# Editing a nanobody against a dodecin domain protein

The target is a dodecin domain-containing protein from the PVC group of bacteria. Its site combines strands, a helical surface and neighbouring loops. All structures and outcomes here are computed predictions, untested by experiment.

Target sequence: MSASQEKKNQNHFEHSDIIRIIGHSHKSFDDAVEMAIKQLTSPQPGHDHHPNRKLVAFKIVEMGGALEHDPQQKNCDIIHFSVTMDIEARHVHSS

Starting nanobody: EVQLVESGGGLVQAGGSLRLSCVASGITISGDELAWYRQPPGNERDWVATITDSRTFYADSVKGRFTVSRDNAKNTLYLQMNSLEPEDTATYYCWDNDNPIWGQGTLVTVSS

This is the structural model for those sequences.
């Protein structure tokens, strides 16, 4: 395990990790994607362990939402958007 | 300096109730989209509830048991948690979509 990680840390070739996260929004899927990313990049006391972690890409794993519908009524509203994402992160060394 | 400070967590038996508070400083929360998240031990942070100016939204697992509200005059977001279950055990965080920082959170432990 450790040897495999060390072998992948050359020059511009960094070892990649995948972080699975879920974004949530009442507005849209686009906003839900942004919220997922902000969860990882926003400051958090006692959890500032990632100054050398660069988020480089994401892939959507699943999209979903919640509906609000009274069967006695004609309208059905979308009230929530969720996206499950895999975010690729690479460890970078300073300077 | 912008801060979100959660409080009101503690140890409670299943079926019990707790009310969480989140006091904001350095910003005004009026008009903002606000949310509660929770992080169960050893797991990722999960969405719990959202409040906008006009609506509230809840994760399915908490609907009918939790109520989100806010008091703009006190710059405070609340989460009323009723009929608590052991699965609700987590550190609870408030979140302001327009000023995205995390506080330290407040631990809720629900014993069976």
């Amino acid at each position: 395990m450790s040897a495999s990680q060390e072998k992948k840390n050359q020059n511009h070739f960094e070892h990649s990790d995948i972080i699975r996260i879920i974004g949530h929004s009442h507005k849209s899927f686009d906003d839900a994607v942004e919220m997922a990313i902000k969860q990882l990049t926003s400051p958090q006391p006692g959890h500032d362990h990632h100054p050398n972690r660069k988020l480089v890409a994401f892939k959507i794993v699943e999209m979903g939402g919640a509906l609000e519908h009274d069967p006695q009524q004609k309208n059905c509203d979308i009230i929530h958007f969720s996206v499950t994402m895999d975010i690729e992160a690479r460890h970078v060394h300073s300077s | 300096e912008v801060q979100l400070v959660e409080s009101g967590g503690g140890l409670v038996q299943a079926g019990g109730s707790l009310r969480l508070s989140c006091v904001a400083s350095g910003i005004t929360i009026s008009g903002d989209e606000l949310a509660w998240y929770r992080q169960p031990p050893g797991n990722e942070r999960d969405w719990v509830a959202t409040i906008t100016d006009s609506r509230t939204f809840y994760a399915d697992s908490v609907k009918g048991r939790f109520t989100v509200s806010r008091d703009n005059a006190k710059n405070t977001l609340y989460l009323q948690m009723n009929s608590l279950e052991p699965e609700d055990t987590a550190t609870y965080y408030c979140w302001d979509n327009d000023n995205p920082i995390w506080g330290q959170g407040t631990l809720v432990t629900v014993s069976s």

Numbering is sequential along each chain, not an antibody scheme. Every edit is to the binder, and each variant is built on and compared with the current lead, initially the starting nanobody.

## CDR1 and CDR3 at the target's loops

Binder Glu33 hydrogen-bonds to target His26. Binder Pro100 rests against target Lys38, its backbone hydrogen-bonding to Ser42. True or false: p.Glu33Trp with p.Pro100Ser would boost predicted affinity.

Result: False; predicted affinity falls. No reliable pose emerges. Losing a polar contact or loosening CDR3 could be responsible.

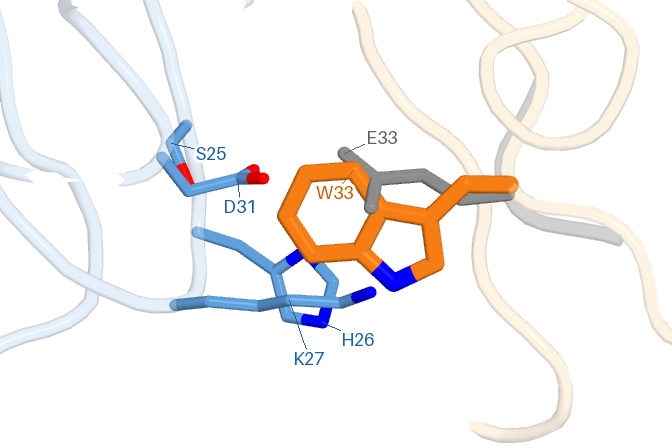
Edit p.Glu33Trp near target His26 and Lys27, with the old side chain gray, the new orange and target residues blue. Here and below, any dashes link polar atoms that lie close in one sampled model; the description keeps to bonds found in a majority of the models.

Binder Phe57, in CDR2, lies against target Ile79. What is the predicted consequence of p.Phe57Thr with p.Glu33Leu, at the His26 contact?

Result: Reduced binding. The placement is uncertain, perhaps because leucine's side chain cannot hydrogen-bond.

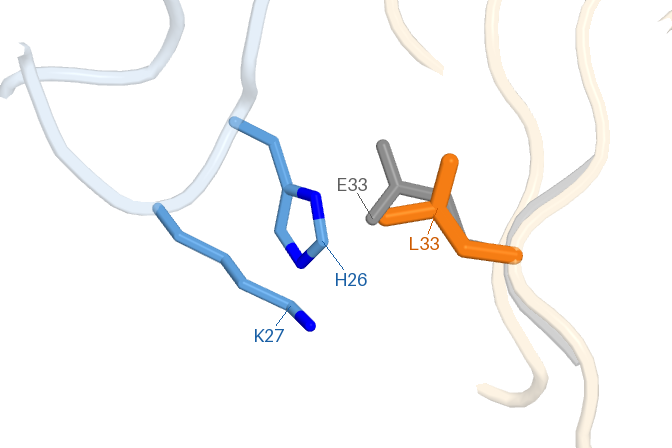
Edit p.Glu33Leu near target His26 and Lys27.

Binder Asn99 has no consistent partner, unlike Pro100 beside target Lys38 and Ser42. Is p.Asn99Ser with p.Pro100Gln worth synthesizing for tighter binding?

Result: No, it is predicted to bind worse. The complex is poorly defined; proline's ring may help hold CDR3 in shape.

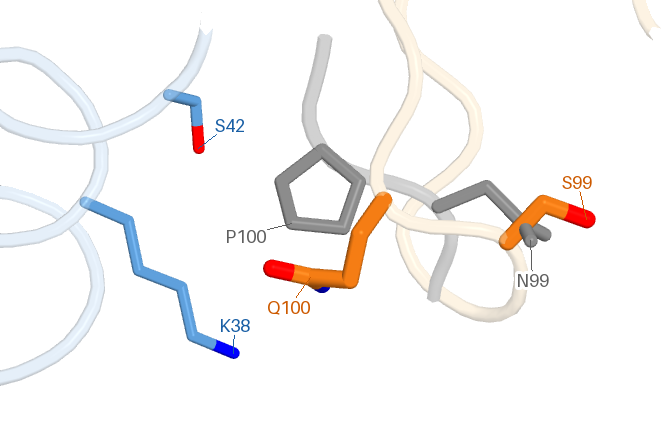
Edits p.Pro100Gln and p.Asn99Ser near target Lys38 and Ser42.

Edits p.Glu33Gln and p.Pro100Phe alter the contacts with target His26 and Lys38. Is predicted binding increased, decreased or unchanged?

Result: Decreased, again without a dependable pose. Glutamine can still hydrogen-bond, so the lost charge or lost proline may matter.

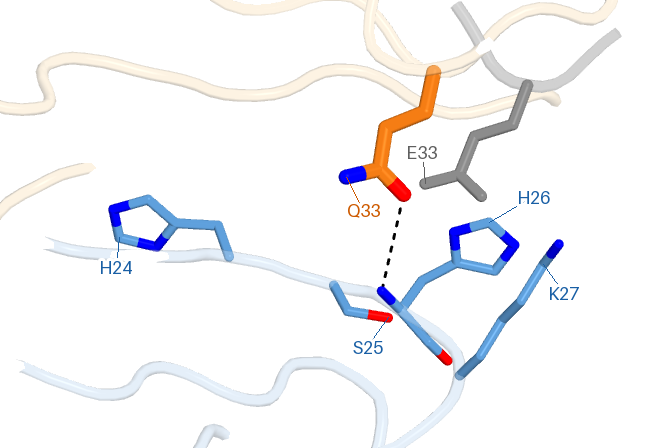
Edit p.Glu33Gln near target Ser25, His26 and Lys27.

## CDR2 and the surrounding interface

Binder Thr50 and Ser54 make no lasting target contact. Any predicted benefit from p.Thr50Ser with p.Ser54Asp?

Result: Yes, a predicted benefit, and this becomes the current lead. Ser50 grazes target His24 and His80, while Asp54 has no regular partner. These contacts explain little.

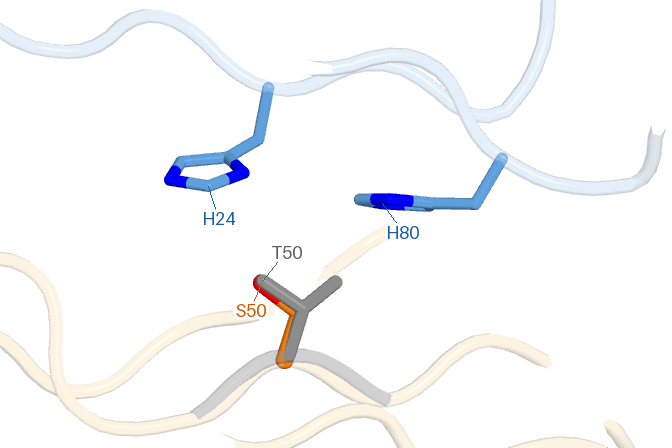
Edit p.Thr50Ser near target His24 and His80.

Binder Ser50 brushes those histidines, and Phe57 now covers target Ala66, Ile79 and His80. Would I regret ordering p.Ser50Gly with p.Phe57Thr?

Result: No, predicted binding improves, and both edits carry forward. Gly50 makes no steady contact, while Thr57 retains Ile79 and His80. Binder Trp47 gains target His80 and binder Arg55 gains a salt bridge to target Asp77, although binder Glu33 nears the like-charged target Asp31. Smaller side chains may let this face settle closer.

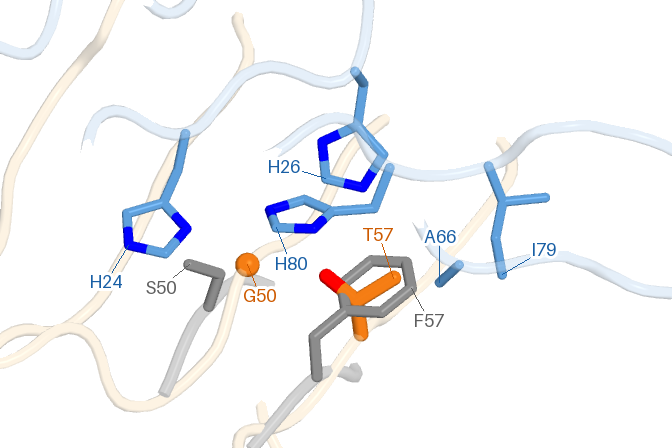
Edits p.Phe57Thr and p.Ser50Gly near target His24, Ile79 and His80.

Binder Glu33 now touches target Ser25 and hydrogen-bonds to His26's side chain and backbone; Pro100 still meets target Lys38 and Ser42. True or false: p.Glu33Phe with p.Pro100Leu would raise predicted affinity.

Result: False; it drops sharply, with no trustworthy pose. The hydrophobic replacements probably supply neither glutamate's hydrogen bonds nor proline's rigidity.

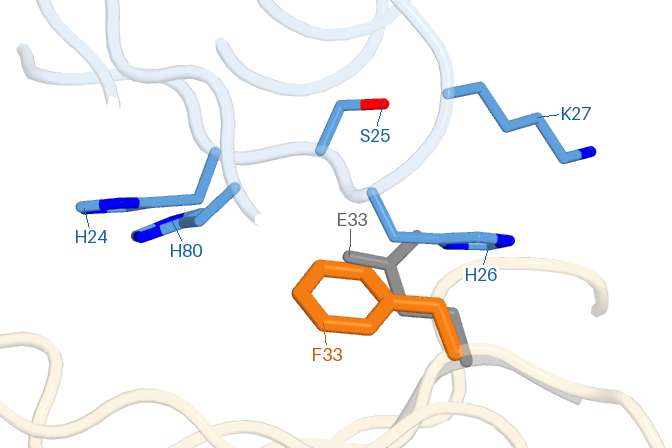
Edit p.Glu33Phe near target Ser25 and His26.

Binder Gly50 has no partner, while Arg55 forms salt bridges with target Glu68 and Asp77 and leans on Ile79. Summarise the predicted effect of p.Gly50Thr with p.Arg55Lys.

Result: Reduced binding. Thr50 meets target His80, and binder Thr57 hydrogen-bonds to it. Lys55 keeps Glu68 and Ile79 but loses Asp77, suggesting that arginine's broader tip better spans both acids.

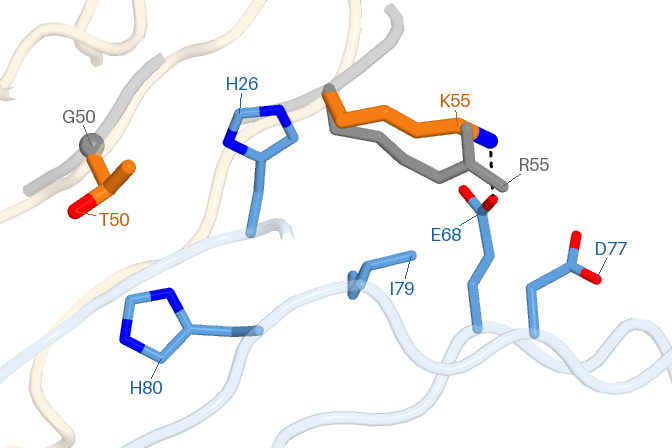
Edits p.Arg55Lys and p.Gly50Thr near target Glu68, Asp77 and His80.

Binder Thr52 touches target His26, and Thr57 touches target Ile79 and His80. Is p.Thr52Val with p.Thr57Phe worth making?

Result: No, weaker binding is expected. Both positions keep their partners, but binder Arg55 loses target Asp77. The ring may shift CDR2, though valine could also contribute.

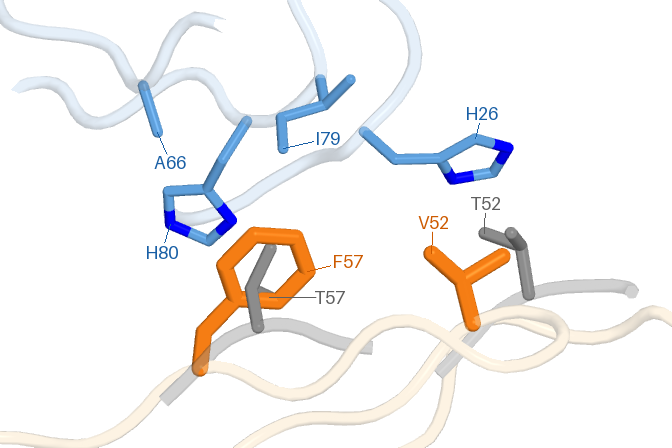
Edits p.Thr57Phe and p.Thr52Val near target His26, Ile79 and His80.

Binder Asp98 forms a salt bridge with target Lys27, and Thr57 sits against target Ile79 and His80. Classify the predicted effect of p.Thr57Asn with p.Asp98Gln.

Result: About unchanged, so the current lead stays. Asn57 gives up Ile79 but hydrogen-bonds to His80, while Gln98 only skims Lys27. The gain may offset the losses.

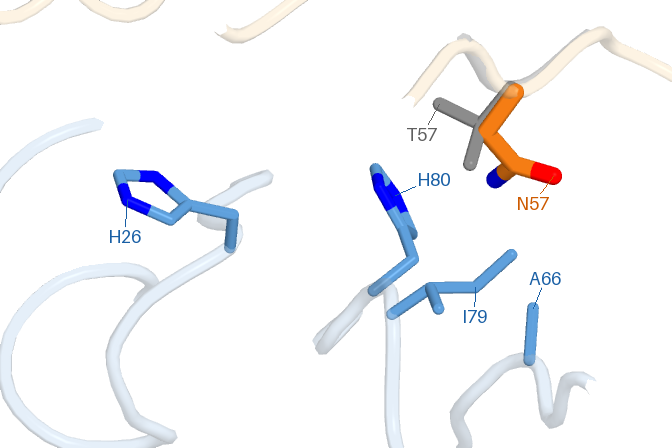
Edit p.Thr57Asn near target Ile79 and His80.

## CDR3 and its neighbouring loops

Binder Asn97 hydrogen-bonds to target His24's backbone and touches Met35; Gly50 has no partner. Any predicted benefit from p.Gly50Gln with p.Asn97Val?

Result: None; it is a large predicted liability. Val97 keeps only Met35, and Gln50 grazes target His24 and Ser25. Binder Thr57 gains a hydrogen bond to target His80, but Arg55 loses both salt bridges and Glu33 loses target Ser25. Added bulk at 50 may displace the binder.

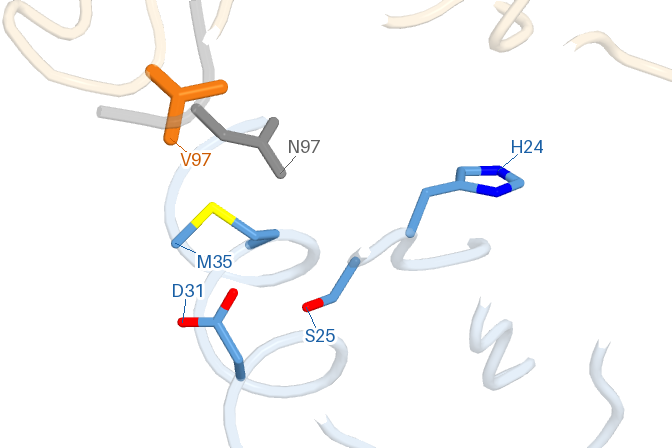
Edit p.Asn97Val near target His24 and Met35.

Binder Arg55 pairs with target Glu68 and Asp77, and Asp98 with target Lys27. Would I regret ordering p.Arg55Lys with p.Asp98Leu?

Result: Probably; predicted binding worsens. Lysine again misses Asp77, and leucine scarcely reaches Lys27. Binder Asn97 loses its bond to target His24. A new hydrogen bond from binder Thr57 to target His26 apparently cannot compensate.

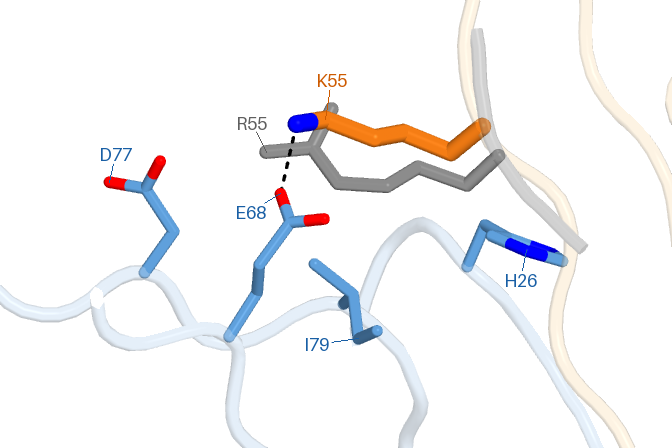
Edit p.Arg55Lys near target Glu68, Asp77 and Ile79.

Binder Thr57 contacts target Ile79 and His80, while Asn97 contacts target His24 and Met35. True or false: p.Thr57Phe with p.Asn97Gln would boost predicted affinity.

Result: False; it goes down. Gln97 preserves asparagine's contacts and Phe57 adds target His26, so the contacts do not explain the decline.

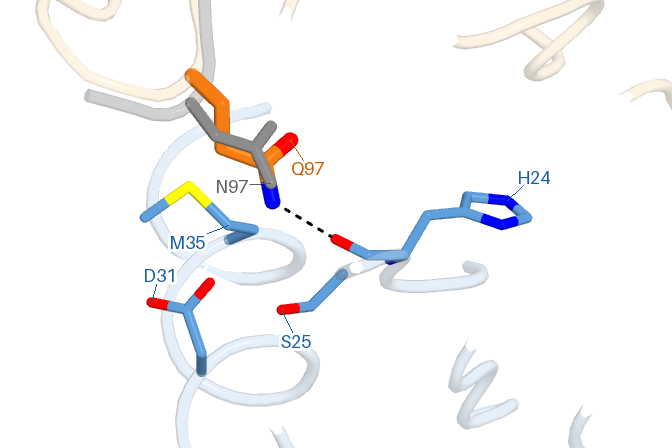
Edit p.Asn97Gln near target His24 and Met35.

Binder Glu33 and Asn97 hydrogen-bond to target His26 and His24, respectively. What is the predicted consequence of p.Glu33Arg with p.Asn97Tyr?

Result: Greatly reduced binding, with no settled pose. Arginine might have complemented target Asp31, but both larger side chains may crowd this stretch.

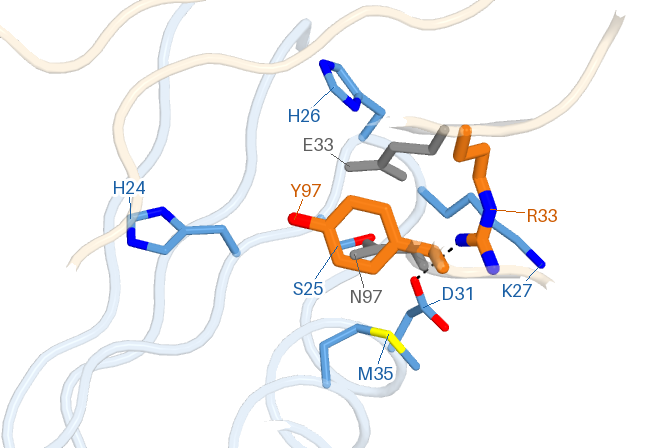
Edits p.Glu33Arg and p.Asn97Tyr near target His24, His26, Asp31 and Met35.

Binder Arg55 engages target Glu68, Asp77 and Ile79, while Ile101 brushes target Ser42 and Pro43. Is p.Arg55Leu with p.Ile101Pro worth synthesizing?

Result: No, it is predicted to bind far worse, and its placement is unreliable. Leucine cannot form salt bridges, and a second consecutive proline may distort CDR3.

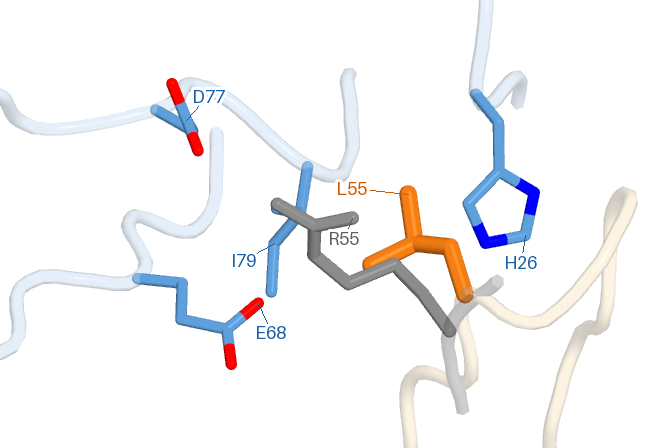
Edit p.Arg55Leu near target Glu68, Asp77 and Ile79.

Binder Trp95 lies across target Lys38, Gln39 and Ser42, sharing Lys38 and Ser42 with binder Pro100. Classify the predicted effect of p.Trp95Phe with p.Pro100Leu.

Result: Strongly decreased. No convincing complex forms, possibly because a smaller ring and a looser loop both fit the helix less well.

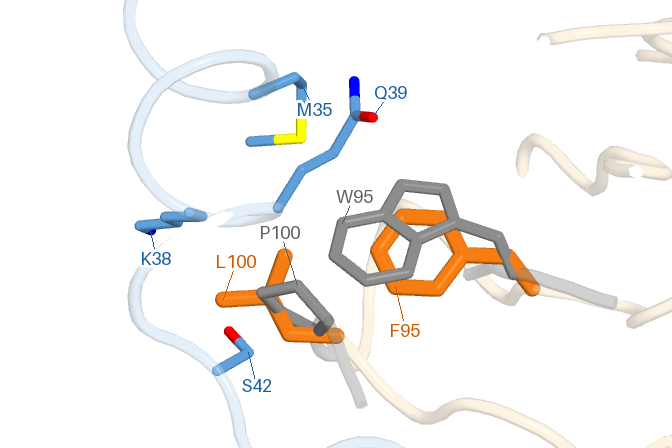
Edits p.Pro100Leu and p.Trp95Phe near target Lys38, Gln39 and Ser42.

Binder Glu33 contacts target Ser25 and His26, and Asp98 pairs with target Lys27. Any predicted benefit from p.Glu33Leu with p.Asp98Ser?

Result: None; predicted binding weakens. Leu33 rests on target His24 and Ser25, and Ser98 loses contact. Binder Asp32 picks up His26 and Lys27, and Thr57 hydrogen-bonds to target His80, but these substitutes seem insufficient.

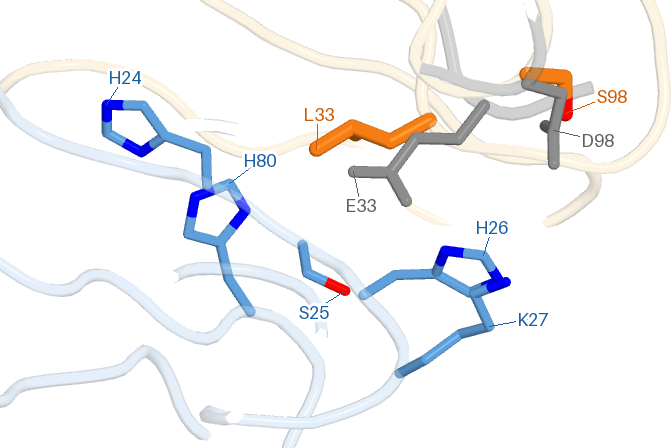
Edits p.Glu33Leu and p.Asp98Ser near target Ser25, His26 and Lys27.

Binder Gly50 has no partner, and Ile101 lightly touches target Ser42 and Pro43. Would I regret ordering p.Gly50Ser with p.Ile101Asn?

Result: No, predicted binding improves, making this the current lead. Ser50 grazes target His80, and Asn101 keeps isoleucine's light contacts. Binder Thr57 hydrogen-bonds to His80 and Trp102 gains packing against target Pro43, although Pro100 loses its bond to target Ser42. A subtle reseating may explain the gain, which neither edit can claim alone.

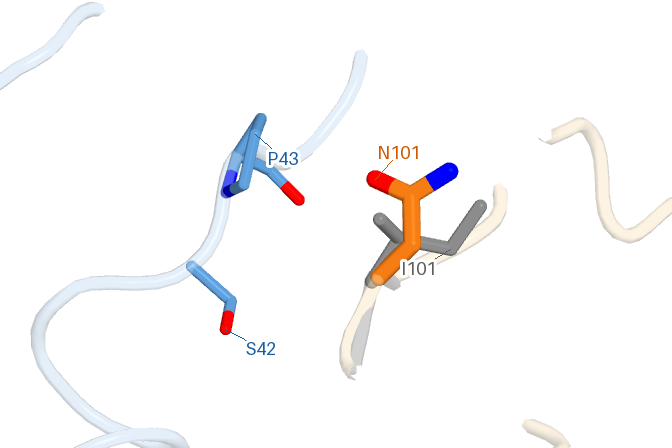
Edit p.Ile101Asn near target Ser42 and Pro43.

Binder Asn97 meets target His24 and Met35, and Asp98 pairs with target Lys27. True or false: p.Asn97Ile with p.Asp98Glu would raise predicted affinity.

Result: False; it falls steeply, leaving no credible pose. Glutamate preserves the charge, so its extra length or the loss of asparagine's hydrogen bond may be responsible.

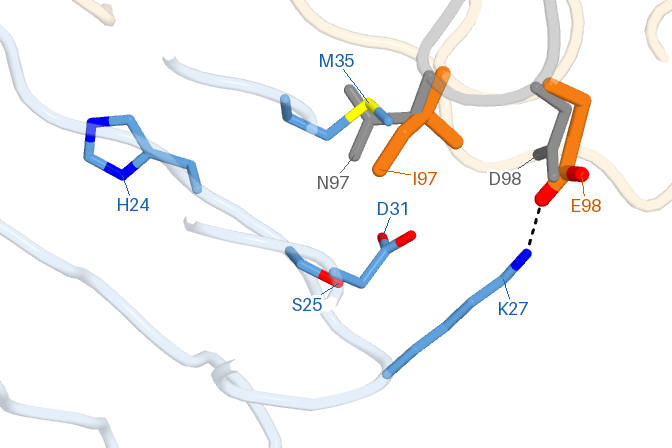
Edits p.Asn97Ile and p.Asp98Glu near target His24, Lys27 and Met35.

## The whole interface

The best design carries p.Thr50Ser, p.Ser54Asp, p.Phe57Thr and p.Ile101Asn. It is predicted to bind far better than the starting nanobody, with moderate confidence in its interface.

Final sequence: EVQLVESGGGLVQAGGSLRLSCVASGITISGDELAWYRQPPGNERDWVASITDDRTTYADSVKGRFTVSRDNAKNTLYLQMNSLEPEDTATYYCWDNDNPNWGQGTLVTVSS

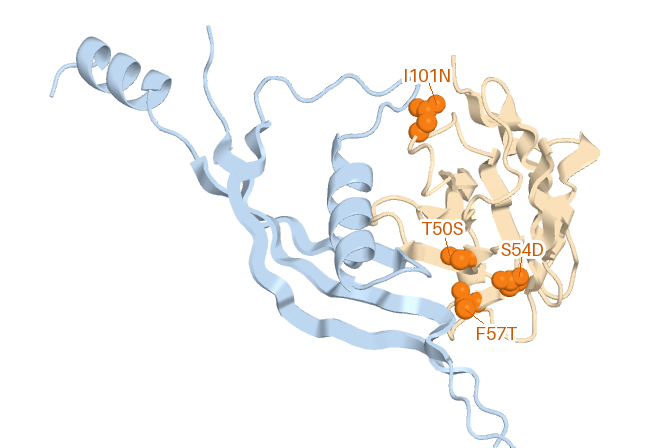
The final complex, with the target pale blue, the binder pale orange and side chains differing from the start as orange spheres.

Because edits come in pairs, preferences at single positions remain inferences. Against the target's strands, the predictions favor arginine at binder position 55, spanning target Glu68 and Asp77, and a compact polar residue at 57 beside target His80. Position 50 appears best kept small, as serine or glycine.

Along target His24 to Lys27, they favor polar partners: binder Glu33 for His26, Asn97 for the His24 backbone and, less decisively, Asp98 for Lys27. From target Lys38 to Pro45, they favor keeping the packing of binder Trp95 and Pro100, with polar asparagine accepted at 101. Framework residues Tyr37, Arg45, Tyr93, Trp102 and Gln104 also contact this stretch, and Trp47 meets target His24 and His80, though none is varied here.

The predictions argue against bulk at binder positions 50 and 57, hydrophobic replacements at 33 and 97, and giving up Arg55 or Pro100.